User: The target is a bacterial MaoC-like domain-containing protein: MRDLSRDPVPQPGDVIHQPGHPLDGFVVVSVYTRAQAIADGVIVDATGGDLAAISAQHFPGVHVAMTAAVAALIQKAVDHPDHGNDWKGVWHDVLWMSRVAPVKSFPGGRLFKVIITGTGRRRLHTLKLQIHPGDKGEPCATVMLPEED

The starting antibody Fv, numbered sequentially along each chain, is: VH: EVQLVESGAEVKKPGASVKVSCKASGYTFLFHVMHWVRQAPGQRLEWMGWILLLFGTTKYSQKFQDRVTITRDTSASTAYMELSSLRSEDTAIYYCARFAVLPPPRGFGKPKKRFSYWGQGTLVTVSS VL: QSALTQPASVSGSPGQSITISCTGTSSNIGRFNSVSWFQQHPGKAPKLMLYDVSNRPSGVSSRFSGSKSGNTASLTISGLQAEDEADYYCSSRTIDGSSVFGGGTKLTVL

Reply: All structures and binding effects here are computed and would need experimental confirmation.

User: VH F31 touches target A71, A72 and Q75, VH W50 touches target I38, and VH L102 has no steady contact. Tighter or looser binding after VH F31E+W50L+L102G?

Reply: Tighter, as modelled, so this candidate becomes the template. VH L50 meets target A39, while VH E31 and G102 make no steady contact. VH L52 gains target I38, and VH T57 hydrogen-bonds to target G49's backbone, though VH F108 loses target D149. Less bulk may let CDR-H2 settle, but no mutation earns the credit alone.

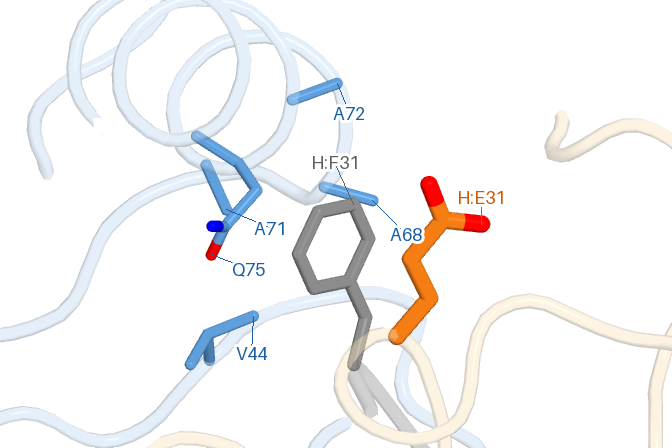
VH F31E near target A71, A72 and Q75, with the old side chain gray, the new orange and target residues blue. In every panel, a dashed line is a polar contact in that particular model; the text follows the consensus of the predictions, so the two can differ.

User: VH P111 touches target Y32 and V42. In CDR-L1, VL R31 salt-bridges target D7, and VL F32 covers target V31, T33 and Q36. Tell me whether VH P111T + VL R31P+F32L binds better or worse than the template.

Reply: Far worse, by prediction, with no reliable placement on the target. Proline cannot keep the salt bridge, which may contribute.

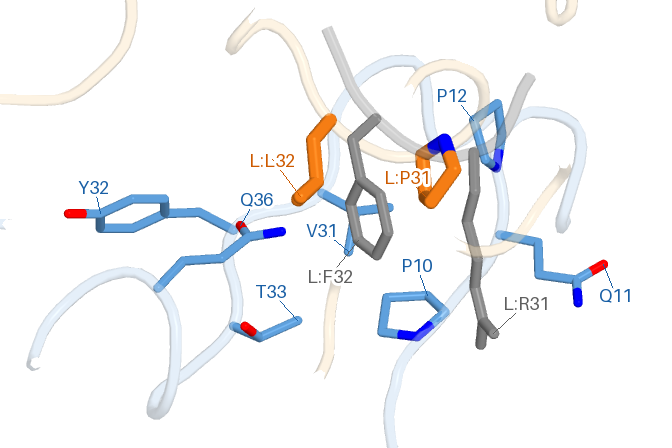
VL R31P+F32L overlaid on the template's pose, near target Q11, V31 and T33.

User: VH L30 lacks steady contacts, VH F55 nestles against target V44, L51, M66 and W87, and VL R31 also hydrogen-bonds to target V9's backbone. Would VH L30D+F55L + VL R31G damage the interface?

Reply: Yes, predicted binding suffers severely, and no clear binding mode emerges. Weakening hydrophobic and polar anchors together could explain it.

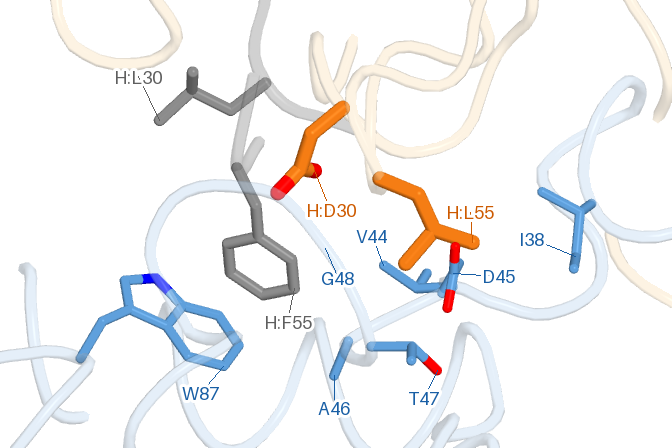
VH L30D+F55L overlaid on the template's pose, near target V44 and W87.

User: VH F108 touches target T33, R34, A37 and I43. In CDR-L3, VL R93 salt-bridges target D40, and VL I95 touches target V9. Predict the consequence of VH F108Q + VL R93Q+I95F for target engagement.

Reply: Probably much weaker engagement. The modelled arrangement is uncertain, but neutral glutamine cannot replace the charge pairing with target D40.

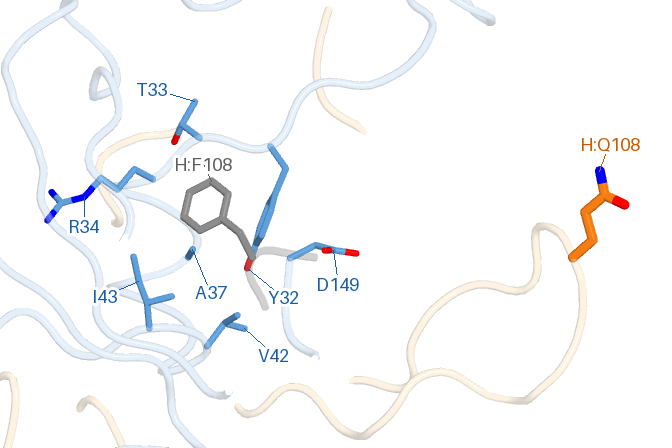
VH F108Q overlaid on the template's pose, near target R34 and I43.

User: VH V33 rests on target A39, VH R106 grazes target E147, and VL R31 pairs with target D7. Tighter or looser after VH V33Y+R106K + VL R31M?

Reply: Much looser, computationally, with no dependable structure. Tyrosine may crowd target A39, while methionine lacks arginine's charge.

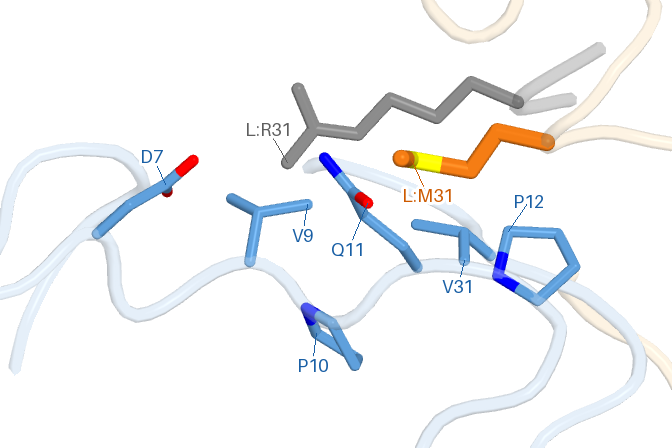
VL R31M overlaid on the template's pose, near target D7 and V9.

User: VH F55 occupies the hydrophobic patch, VH P111 meets target Y32, and VL R31 reaches target D7. Is binding better or worse with VH F55S+P111R + VL R31Y?

Reply: Far worse is the prediction, and the new contacts are unresolved. Serine probably leaves the patch uncovered, compounding the lost salt bridge.

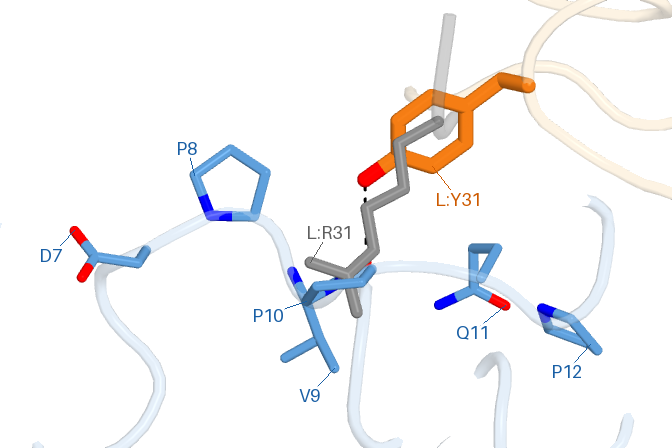
VL R31Y near target D7, V9 and Q11.

User: VH P111 lies against target Y32, VL R31 against target D7, and VL F32 against target V31. Would VH P111D + VL R31K+F32M damage the interface?

Reply: Yes, computed binding suffers greatly, with no convincing fit. Keeping a positive charge at VL 31 is insufficient here; arginine's shape may matter, or the other mutations may be responsible.

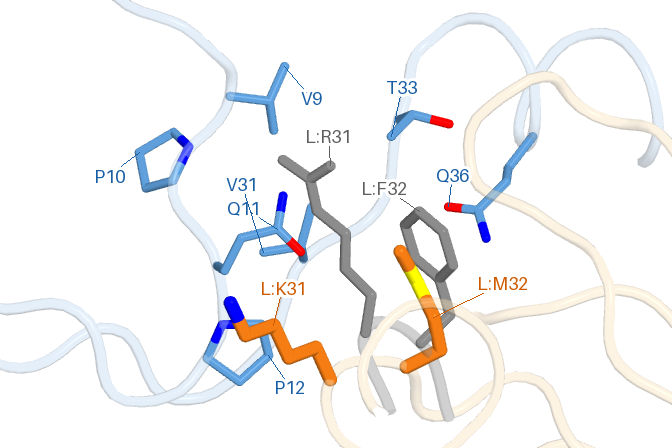
VL R31K+F32M near target Q11, V31 and Q36.

User: VH M34 and L53 have no steady contacts, while VH F55 covers the hydrophobic patch. Predict the consequence of VH M34I+L53F+F55L.

Reply: Weaker engagement is expected. VH L55 keeps target V44, L51 and W87 but loses M66, suggesting leucine underfills the patch. Elsewhere, VH L30 gains target Q75, while VH K110 and P111 lose target Y32.

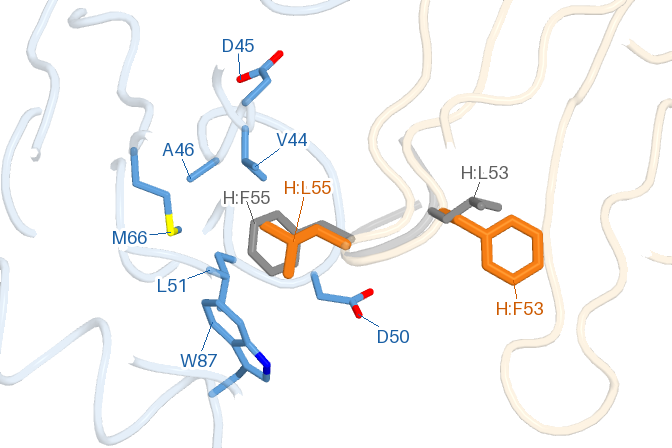
VH L53F+F55L near target V44, L51, M66 and W87.

User: VH H35 brushes target A39, VH F55 contacts target W87, and VH F108 contacts target I43. Tighter or looser after VH H35V+F55R+F108T?

Reply: Much looser, as predicted, without a settled orientation. Two aromatic contacts are removed, and arginine probably suits the hydrophobic patch poorly.

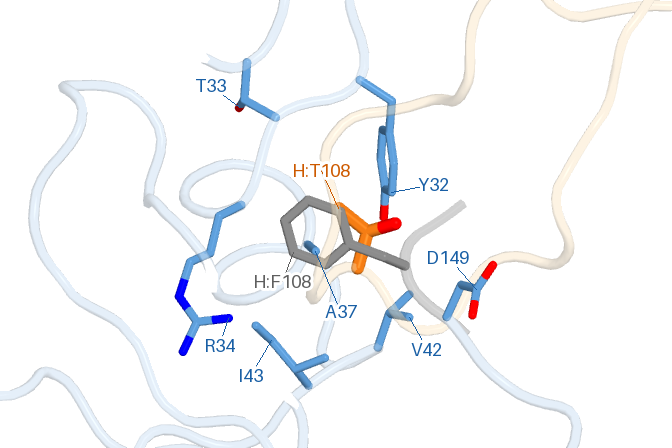
VH F108T near target R34, A37 and I43.

User: VH L54 leans on target W87. VL N33 skims target V29 and S30, and VL G97 skims target A35, Q36 and A39. Tell me whether VH L54I + VL N33D+G97T binds better or worse.

Reply: Far worse in the prediction, which yields no trustworthy contacts. Threonine may not fit where glycine approaches the target helix.

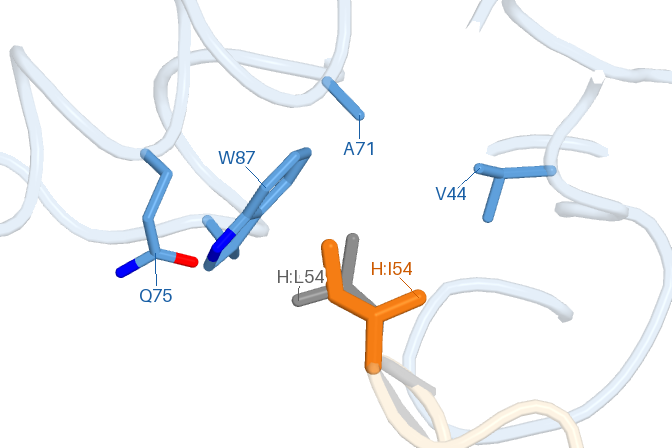
VH L54I near target Q75 and W87.

User: VH L54 touches target W87, VH P105 has no steady partner, and VL G97 borders that helix. Would VH L54G+P105R + VL G97A damage the interface?

Reply: Yes, modelled binding suffers badly, leaving the placement unclear. Lost leucine packing, altered CDR-H3 shape or crowding at VL 97 could each contribute.

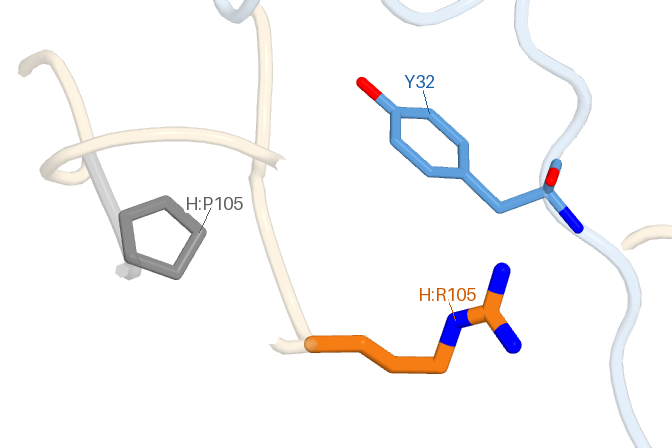
VH P105R overlaid on the template's pose, near target Y32.

User: VH L50 touches target A39, VH L53 lacks steady contacts, and VH F108 lies against target R34 and I43. Predict the consequence of VH L50F+L53F+F108R.

Reply: Stronger engagement is predicted, and this candidate becomes the template. VH F50 keeps target A39, while VH F53 has no steady partner. VH R108 retains target I43 and hydrogen-bonds to target Q130, H132 and the D149 backbone. VH R106 also bonds to that backbone, and VH P104 gains target V42. This network plausibly outweighs repulsion between VH R108 and target R34, though no mutation is isolated.

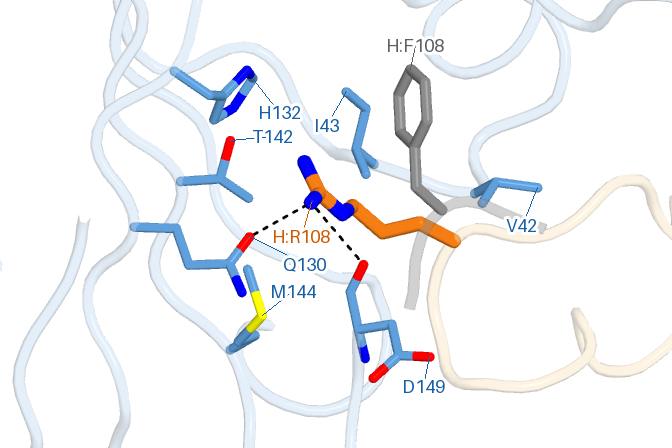
VH F108R near target I43, Q130, H132 and D149.

User: VH F50 touches target A39, VH P111 touches target Y32 and V42, and VL S99 has no steady contact. Tighter or looser after VH F50V+P111A + VL S99F?

Reply: Looser, by computation. VH V50 only grazes target A39, VH A111 loses both partners, and VL F99 merely brushes target D40. VH F55 also loses its backbone bond to target D50. The smaller VH side chains probably sacrifice useful packing.

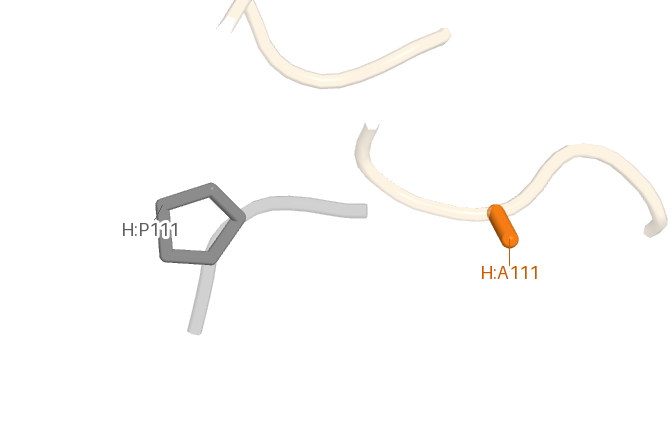
VH P111A, with the template overlaid on the new pose and no target residue close enough to draw.

User: VL R31 and R93 salt-bridge target D7 and D40 respectively, and VL G97 skims the helix. Is binding better or worse with VL R31H+R93K+G97L?

Reply: Far worse, as modelled, with no credible docking. Both bridges may weaken, and leucine may crowd the helix.

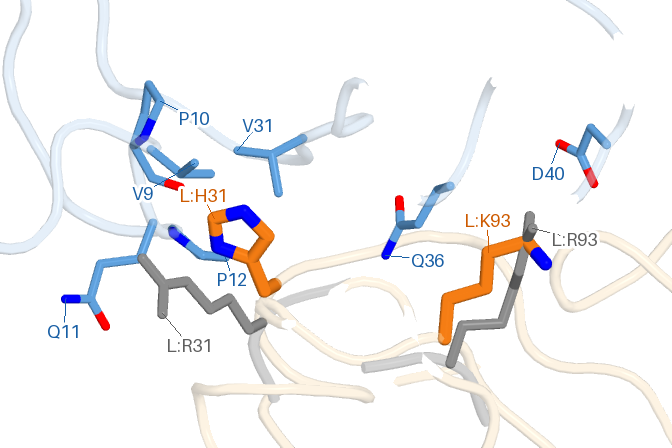
VL R31H+R93K overlaid on the template's pose, near target V9, Q36 and D40.

User: VH L30 now touches target Q75, VH G109 grazes target Y32 and V42, and VL R31 pairs with target D7 near target R2. Would VH L30Q+G109Y + VL R31E damage the interface?

Reply: Yes, binding is expected to suffer heavily. The geometry is uncertain, but target D7 may repel glutamate, and tyrosine may distort CDR-H3.

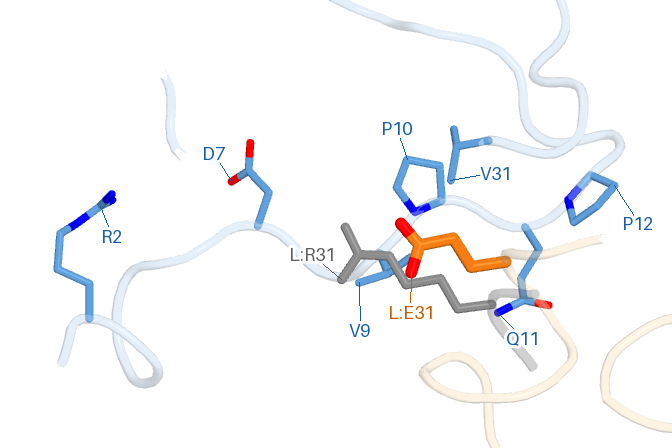
VL R31E near target R2, D7 and V9.

User: VH M34 lacks steady contacts, VH F55 fills the hydrophobic patch, and VH P111 touches target Y32 and V42. Predict the consequence of VH M34I+F55L+P111S.

Reply: Weaker engagement is predicted. VH L55 gains target A46 but loses M66 and W87, VH S111 makes no steady contact, and VH R106 loses its backbone bond to target D149. Reduced packing is again a likely cause.

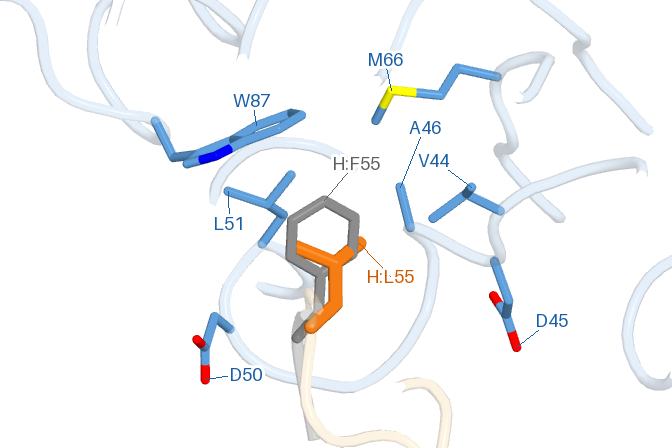
VH F55L near target A46, M66 and W87.

User: Which design is best overall, and what does this target want?

Reply: The best carries VH F31E+W50F+L53F+L102G+F108R relative to the start and is predicted to bind far better, with a confidently modelled interface: VH: EVQLVESGAEVKKPGASVKVSCKASGYTFLEHVMHWVRQAPGQRLEWMGFILFLFGTTKYSQKFQDRVTITRDTSASTAYMELSSLRSEDTAIYYCARFAVGPPPRGRGKPKKRFSYWGQGTLVTVSS VL: QSALTQPASVSGSPGQSITISCTGTSSNIGRFNSVSWFQQHPGKAPKLMLYDVSNRPSGVSSRFSGSKSGNTASLTISGLQAEDEADYYCSSRTIDGSSVFGGGTKLTVL

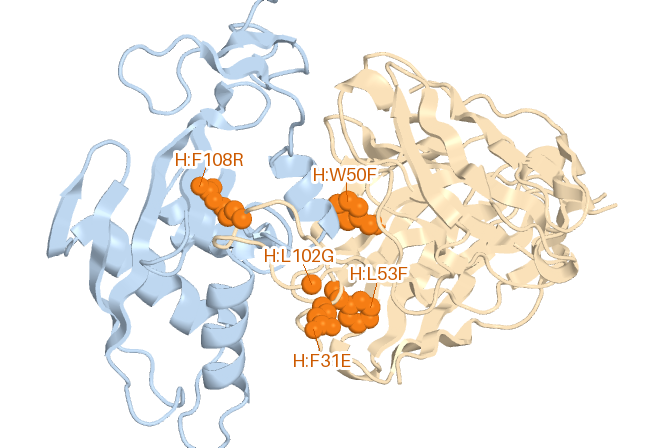
The whole complex, target pale blue and binder pale orange, with side chains differing from the start as orange spheres.

The predictions favor an aromatic ring at VH 55 against target V44, L51, M66 and W87, supported by VH L54, and a sizeable hydrophobic residue at VH 50 over target A39. In CDR-H3, they favor arginine at VH 108 reaching target Q130, H132 and D149, and proline at VH 111 against target Y32 and V42.

Arginines suit the target's acidic sites: VL R31 meets target D7, and VL R93 meets target D40. VH R72 and R114 bridge target D50 and D40 respectively, though neither is varied. VL F32 adds aromatic packing on target V31, T33 and Q36.

The predictions disfavor replacing VL R31, F32 or R93, giving up VH F55 or P111, and adding bulk at VL G97. Because every candidate combines mutations, these preferences for individual positions remain inferences.